Researcher: The target is the L-rhamnose-binding lectin ELEL-1: ELVSQLCLKKERVCEGSSLTISCPQKGAGISIARAIYGRTKTQVCPSDGATSNVNCKASNALNVVRDLCRGKSSCTVEASNDVFGDPCMHTYKYLELSYDCSK

The starting antibody Fv is: VH: QVQLVQSGAEVKETGESLNISCKVSGNSSISFYISWVRQMPGNGLEWMGRIFIYTGDANYRPSFQGHVTISADKSTSTAYLQWRSLKASDTAMYYCARIRTEKVGKGGYTYDFDIWGQGTMVTVSS VL: EIVMTQSPLTLPVTPGAPASISCRSSQSLLLSNGESYLDWYLQKPGQSPQLLIYLASKRFSGVPDRFSGSGSGTDFTLKISRVEAEDVGVYYCMQTVNGFDFGQGTRLEIK

Folding the sequences together gives this model.
Amino acid sequence: ELVSQLCLKKERVCEGSSLTISCPQKGAGISIARAIYGRTKTQVCPSDGATSNVNCKASNALNVVRDLCRGKSSCTVEASNDVFGDPCMHTYKYLELSYDCSK
Amino acid sequence: QVQLVQSGAEVKETGESLNISCKVSGNSSISFYISWVRQMPGNGLEWMGRIFIYTGDANYRPSFQGHVTISADKSTSTAYLQWRSLKASDTAMYYCARIRTEKVGKGGYTYDFDIWGQGTMVTVSS
Amino acid sequence: EIVMTQSPLTLPVTPGAPASISCRSSQSLLLSNGESYLDWYLQKPGQSPQLLIYLASKRFSGVPDRFSGSGSGTDFTLKISRVEAEDVGVYYCMQTVNGFDFGQGTRLEIK
């Protein structure tokens, strides 16, 4: 049980890009455990965008990713305001998720 | 062409609940924000909060947090503004407006209210 | 919260004359992309507000070219080169940097 929690795959992509996750094993599907669209750390996705607001999360990000990936063994999710809404105006955001492959 | 159509005028008493609506017509997309704006009698405009129709994610002006609830039904493309217990000071015209978000050529986005509903007058007697 | 202060609060204008409305913000509206996030709206008598100007100086689609916006940072101006009867109403500035805050409004009247 504790070991299975530590085996989750973790992926991140900056706003404007897409994240593709997959479960190549036969019969395995994507199981999303955690998703954040926003910003919780200043050093993640550094750039010429605004990075100072670290209290920025779309409240429904987990459900959005789960709906987009439901029933799929490969799923692409765009890190964008069009997908998740804009939880914090004028902040450069990122998508971060944790998943595993389960049957 | 996108239009925002609001529910009709309401006459209520203090302590009653109320739910007013803002329906988006003429658009198959649910990927945009609706703001609610209050205009008390003889006064200016006051932003209350916004909601992303697709996800139901709402953000409030702090002074309205806990006093009203903003929600959405994505299947009908409708946003709602709700009170559990009305006060006489809730008497006002309530507008919904779409937040236009477009990329700016130098980076970032716009956040403008480009389409407005016709307004819902709410009168609360004490 | 950003305090938006308009002047004058009431502006009587002779038809055909120019008009100028000032808006001042308590904080700079200029962001790192070089744009100032200030909108102007008009609410005609008995109507919903309508967008006139965004990003301080850009005219929204369908807005006549007699309307122009200028300014940056904290000081902004809306100008009407030649006021027409249909321009009567209340003009609001609104900041879009941190939430949305409106000015108190300027009522334009024909005298």

Where does it sit?

Modeller: Mainly along target residues Asp82 to His90, running from a short helix into a loop, and beside Ser59 and Asn60. All structures and binding effects here are computed, not measured. Numbering is sequential along each chain. Antibody residues are labelled heavy-chain or light-chain, and all others are the target's. Each step is compared with the template, the best design so far.

Researcher: What happens with heavy-chain Asp57His and light-chain Ser32Asn? The aspartate hydrogen-bonds to Ser59's side chain and backbone, and the serine grazes Asp48.

Modeller: The pair is predicted to be harmful. The asparagine gains a bond to the Asp48 backbone, but histidine loses the one to the Ser59 backbone, perhaps because a carboxylate fits that loop better.

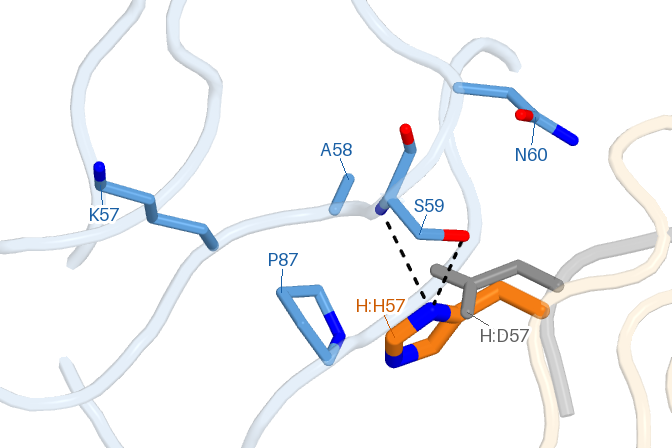
Heavy-chain Asp57His near target Ser59 and Asn60, with the old side chain gray, the new one orange and target residues blue. Throughout, dashed lines are the polar contacts of just the one model drawn; the text counts only contacts that most of the models share.

Researcher: What about heavy-chain Phe52Leu and Asn59Ile, both in CDR-H2? The phenylalanine lies against Asp82, Phe84 and Gly85, while the asparagine skims Asp86 and Pro87.

Modeller: This step is predicted to be harmful. Both new residues make only glancing contact, and neighbouring hydrogen bonds to Asp82 and Asn60 disappear. Leucine probably cannot cover the surface that a flat ring does.

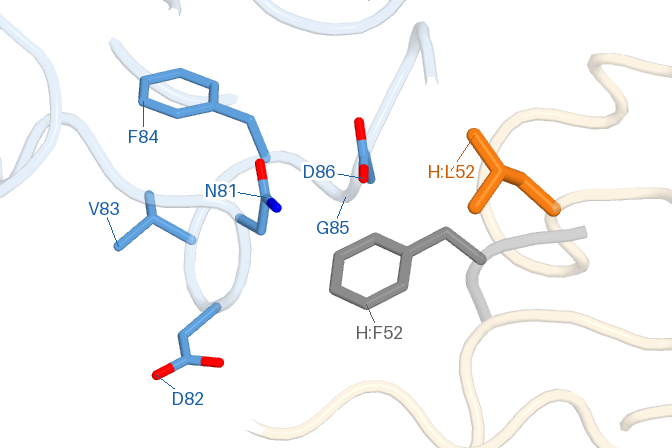
Heavy-chain Phe52Leu beside target Asp82, Phe84 and Gly85.

Researcher: And heavy-chain Arg50Val with Tyr54Phe? The arginine bonds to the Asp86 backbone and rests on Met89; the tyrosine brushes Leu68 and Val83.

Modeller: Together they are predicted to be harmful. Phenylalanine still brushes Val83, but valine loses touch with the target. It is short and has no side-chain hydrogen-bond donor, which may explain the cost.

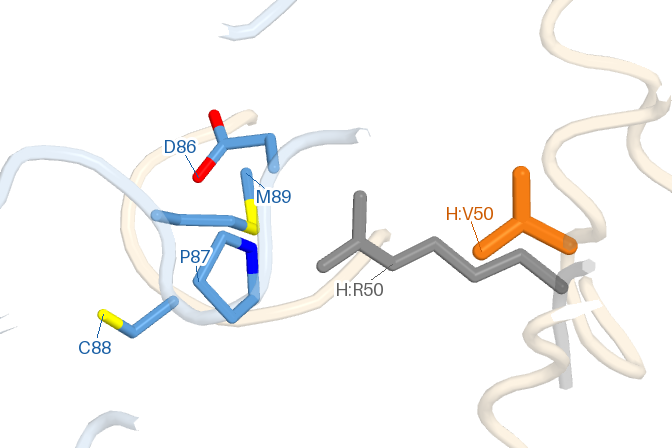
Heavy-chain Arg50Val near target Asp86 and Met89.

Researcher: Suppose heavy-chain Asp57Gly removes the side chain holding Ser59, and light-chain Phe100Gln replaces the ring against Met89?

Modeller: The predicted effect is harmful. Both contacts fade, the antibody shifts, and heavy-chain Arg50 loses its bond to Asp86. Giving up a polar anchor and a hydrophobic contact together likely loosens the fit.

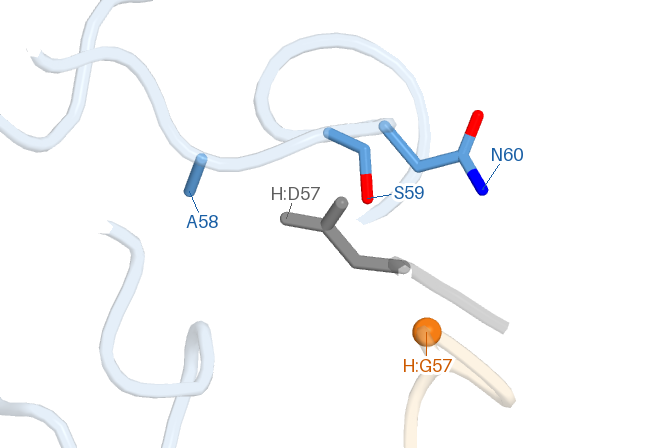
Heavy-chain Asp57Gly beside target Ser59.

Researcher: How do heavy-chain Tyr33Leu and light-chain Tyr37Ser fare? The first tyrosine covers Gly85 and Asp86 and bonds to the Asp86 backbone. The second leans on His90.

Modeller: They are predicted to be harmless, leaving things about level. Yet leucine makes no lasting contact and serine hardly reaches His90. New heavy-chain contacts with Val83, Val64 and Ser47 may compensate, though others are lost. The template stays as it is.

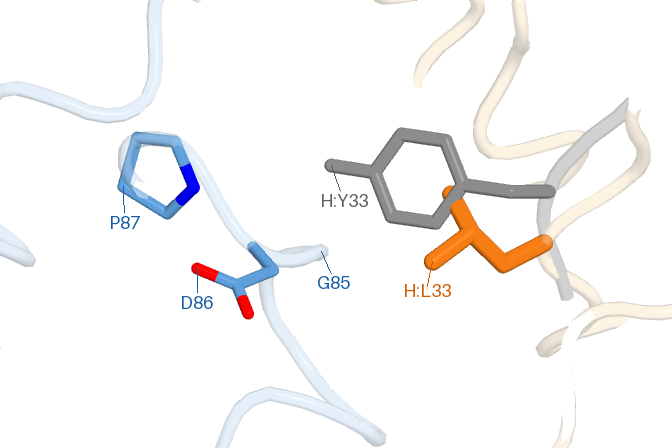
Heavy-chain Tyr33Leu near target Gly85 and Asp86.

Researcher: What of heavy-chain Gly108Tyr, in CDR-H3, and light-chain Glu35Asp? Neither original residue consistently touches the target.

Modeller: This combination is predicted to be helpful, and both changes enter the template. The tyrosine bonds to the Asp48 backbone and meets Ala50, while heavy-chain Lys106 engages Ser47 and Tyr92. The new aspartate stays clear of the target. A wider CDR-H3 footprint is a plausible reason, but the changes cannot be credited separately.

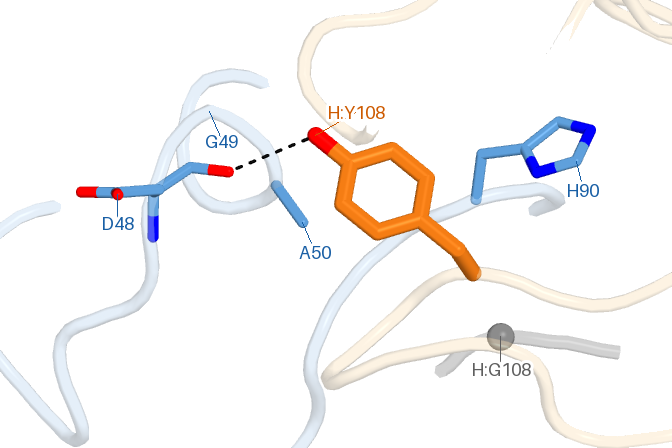
Heavy-chain Gly108Tyr near target Asp48 and Ala50.

Researcher: Then take heavy-chain Tyr54Arg and Tyr108Ile. The first tyrosine now rests on Val83, and the second has those contacts with Asp48 and Ala50.

Modeller: These are predicted to be helpful, so both are carried forward. Arginine keeps the Val83 contact and bonds to the Asp82 backbone; its long, positive side chain plausibly suits this acidic helix. Isoleucine only skims His90, and light-chain Ser32 now bonds to the Asp48 backbone. The tyrosine's contacts there appear dispensable.

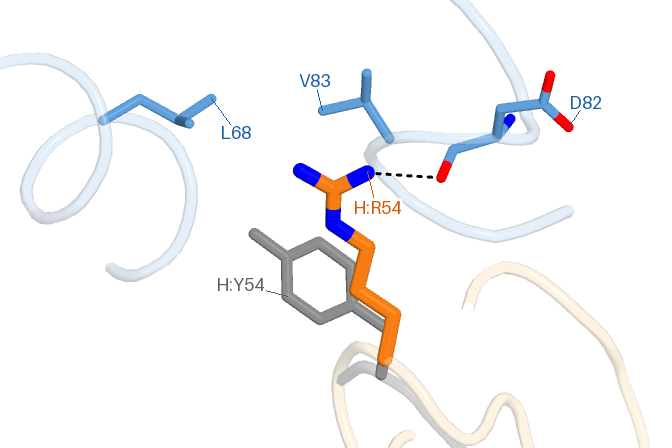
Heavy-chain Tyr54Arg beside target Asp82 and Val83.

Researcher: What follows from heavy-chain Gly107Phe and light-chain Phe100Leu? The glycine forms a backbone-to-backbone hydrogen bond with Thr91, and the phenylalanine sits against Met89.

Modeller: That is predicted to be very harmful. The new ring reaches Tyr92, but the Thr91 bond goes, as does heavy-chain Tyr111's bond to His90. Leucine scarcely meets Met89. Glycine may allow a close backbone approach that bulk prevents, although the weaker methionine contact could also contribute.

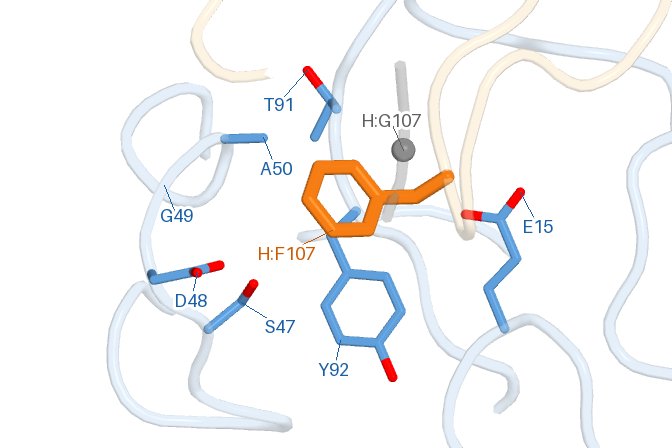
Heavy-chain Gly107Phe near target Thr91 and Tyr92.

Researcher: And light-chain Asn98Phe with Phe100Asn, in CDR-L3? The asparagine lightly touches Met89, which the phenylalanine contacts fully.

Modeller: Moving the ring is predicted to be harmful. In its new place it only grazes Met89, and the new asparagine has no stable contact. Methionine's sulfur and methyl group pair well with aromatic rings, but apparently the ring needs its original position.

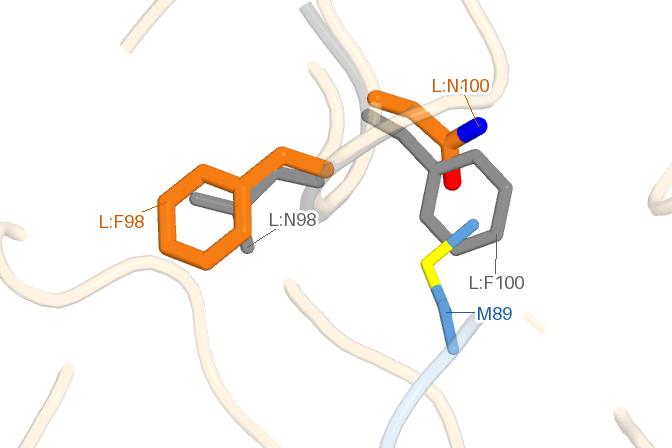
Light-chain Asn98Phe and Phe100Asn near target Met89.

Researcher: Consider heavy-chain Phe52Asp and Arg54Thr. The ring covers Asp82, Phe84 and Gly85, and the arginine holds Asp82 and Val83.

Modeller: The prediction is severely harmful. No reliable binding arrangement emerges, so new contacts cannot be described. Adding a negative charge and removing a positive one near Asp82 and Asp86 may cause repulsion, on top of losing the ring.

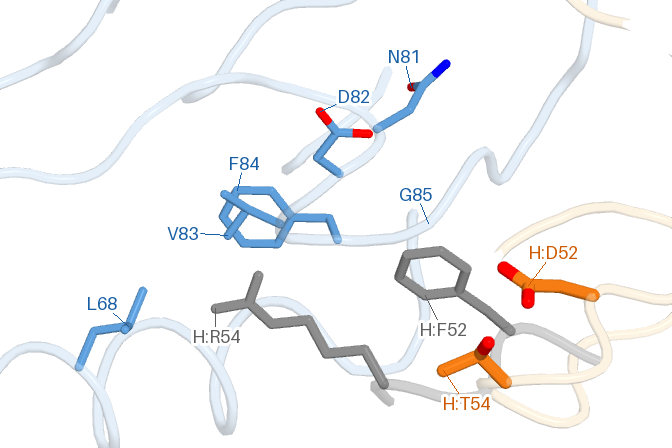
Heavy-chain Phe52Asp and Arg54Thr with target Asp82, Val83 and Phe84.

Researcher: How about heavy-chain Ser31Tyr and Ile108Thr? The serine nestles against Asp82 and bonds to its backbone; the isoleucine skims His90.

Modeller: They are predicted to be harmful. Threonine skims His90 too, but tyrosine loses the Asp82 bond, probably because its hydroxyl lies too far out. Light-chain Ser32 also lets go of Asp48.

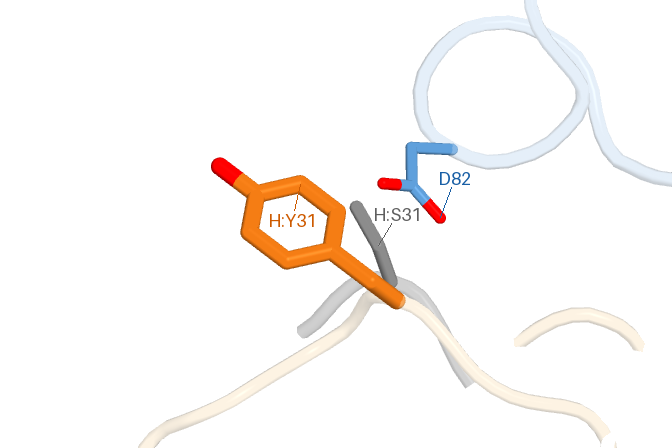
Heavy-chain Ser31Tyr beside target Asp82.

Researcher: What do heavy-chain Tyr33Arg and Asp57Ser do? The tyrosine contacts Gly85 and Asp86, and in this template the aspartate bonds to Ser59 and Asn60.

Modeller: The net result is predicted to be harmful. Arginine forms a salt bridge with Asp82 and bonds to the Asn81 backbone, but heavy-chain Ser31 loses Asp82. The new serine holds only Ser59, and heavy-chain Thr55 also releases Asn60. These losses seem to outweigh the salt bridge.

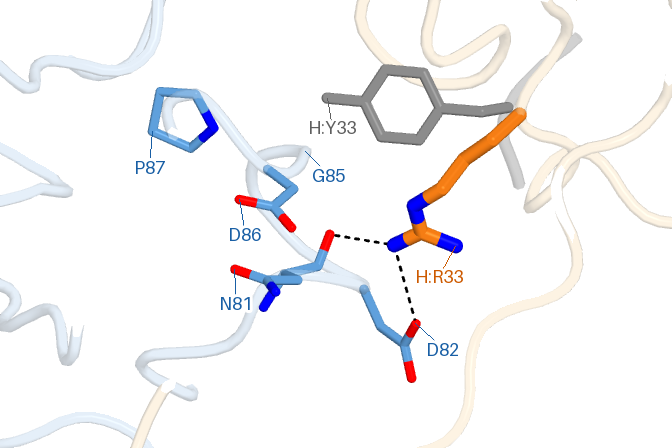
Heavy-chain Tyr33Arg near target Asn81, Asp82 and Asp86.

Researcher: What if heavy-chain Phe52Leu comes with light-chain Ser32Ala? The ring still covers Asp82, Phe84 and Gly85, and the serine bonds to the Asp48 backbone.

Modeller: This pairing is predicted to be harmful. Alanine touches Asp48 without a hydrogen bond, and leucine again makes only faint contact. Leucine's showing with different partner changes suggests that hydrophobicity alone is not enough there.

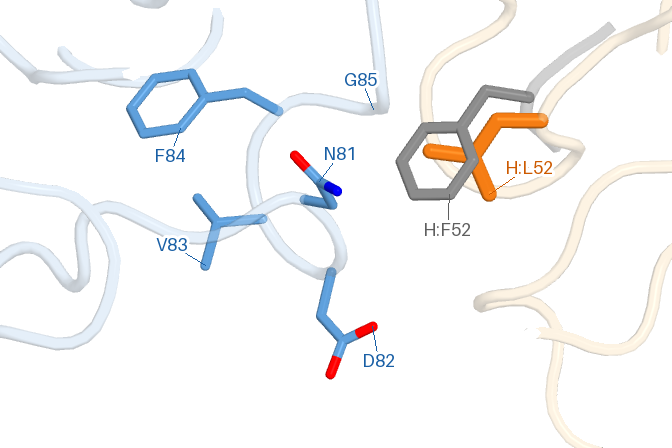
Heavy-chain Phe52Leu near target Asn81, Phe84 and Gly85.

Researcher: And heavy-chain Ile108Ser with Tyr111His? The isoleucine brushes His90. The tyrosine lies across Asp86, Met89 and His90, bonding to Asp86 and the His90 backbone.

Modeller: Those are predicted to be harmless, with no clear gain, so the template stands. Serine brushes His90 and histidine keeps only Met89. A new backbone bond between heavy-chain Gly107 and His90 may offset the losses.

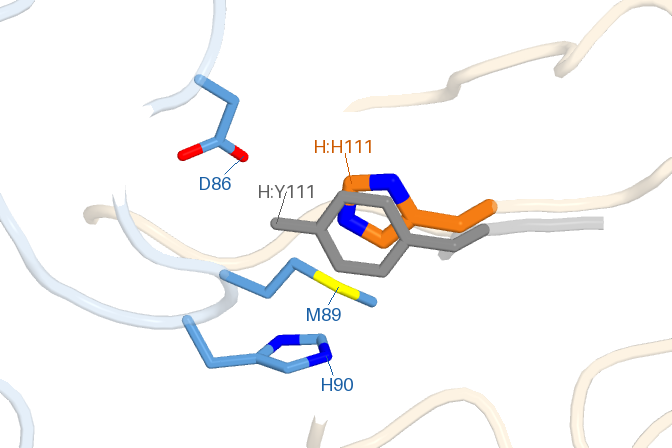
Heavy-chain Tyr111His near target Asp86, Met89 and His90.

Researcher: What about heavy-chain Phe52Tyr and light-chain Val97Asn? One adds a hydroxyl to the ring over Asp82, Phe84 and Gly85; the other replaces a valine grazing Met89 and His90.

Modeller: Overall they are predicted to be harmful. Tyrosine keeps the ring contacts and bonds to the Asn81 and Asp82 backbones, while asparagine grazes only His90. Heavy-chain Ser31 loses Asp82, so the hydroxyl may simply displace an existing partner.

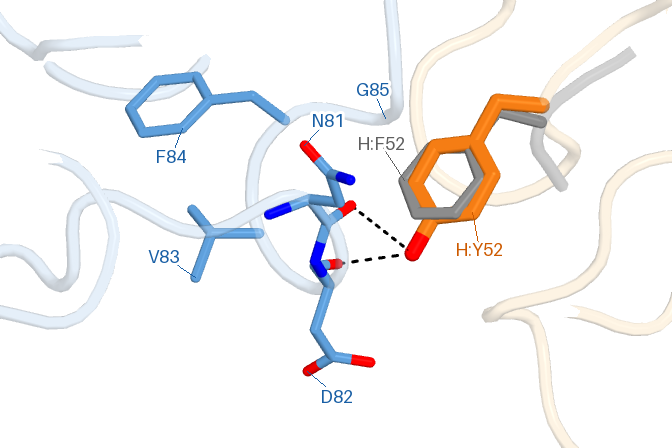
Heavy-chain Phe52Tyr beside target Asn81, Asp82 and Phe84.

Researcher: How do heavy-chain Ile108Pro and Tyr109Thr turn out? The isoleucine just reaches His90, and the tyrosine hydrogen-bonds to Glu15.

Modeller: The step is predicted to be harmful. Proline rests on His90, threonine bonds to it through its own backbone, and heavy-chain Lys103 forms a salt bridge with Glu15. However, heavy-chain Gly107 loses its bond to Thr91, possibly because proline reshapes the loop.

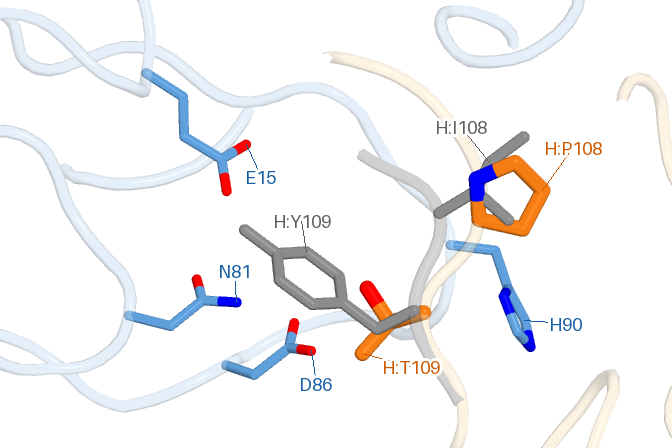
Heavy-chain Ile108Pro and Tyr109Thr near target Glu15 and His90.

Researcher: Which design comes out best?

Modeller: The one carrying heavy-chain Tyr54Arg and Gly108Ile, the latter by way of tyrosine, plus light-chain Glu35Asp. It is predicted to bind far better than the start, with a confidently modelled interface.

Its sequence is: VH: QVQLVQSGAEVKETGESLNISCKVSGNSSISFYISWVRQMPGNGLEWMGRIFIRTGDANYRPSFQGHVTISADKSTSTAYLQWRSLKASDTAMYYCARIRTEKVGKGIYTYDFDIWGQGTMVTVSS VL: EIVMTQSPLTLPVTPGAPASISCRSSQSLLLSNGDSYLDWYLQKPGQSPQLLIYLASKRFSGVPDRFSGSGSGTDFTLKISRVEAEDVGVYYCMQTVNGFDFGQGTRLEIK

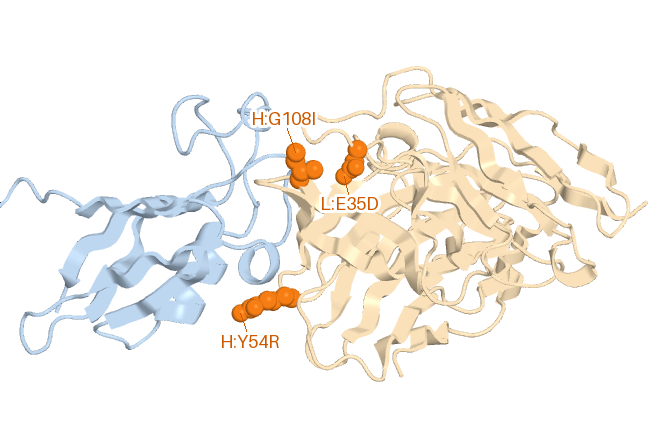
The whole final complex, with the target pale blue, the antibody pale orange and side chains that differ from the start as orange spheres.

Researcher: So what does this target want from a binder?

Modeller: Around Asp82 to Asp86, the predictions favor a flat ring and donors to the target's backbone: heavy-chain Phe52, flanked by small Ser31 and long, positive Arg50 and Arg54. They also favor heavy-chain Asp57 at Ser59 and Asn60, light-chain Phe100 against Met89, and heavy-chain Gly107 close to Thr91, with heavy-chain Tyr109 reaching Glu15.

There seems to be more freedom at heavy-chain Tyr33 and Tyr111 and light-chain Tyr37, and heavy-chain position 108 needs no ring. The predictions argue against negative charge facing the acidic helix, bulk or proline at the Thr91 approach, and new polar contacts that cost heavy-chain Ser31 its hold on Asp82. Since the changes come in pairs, each preference remains an inference.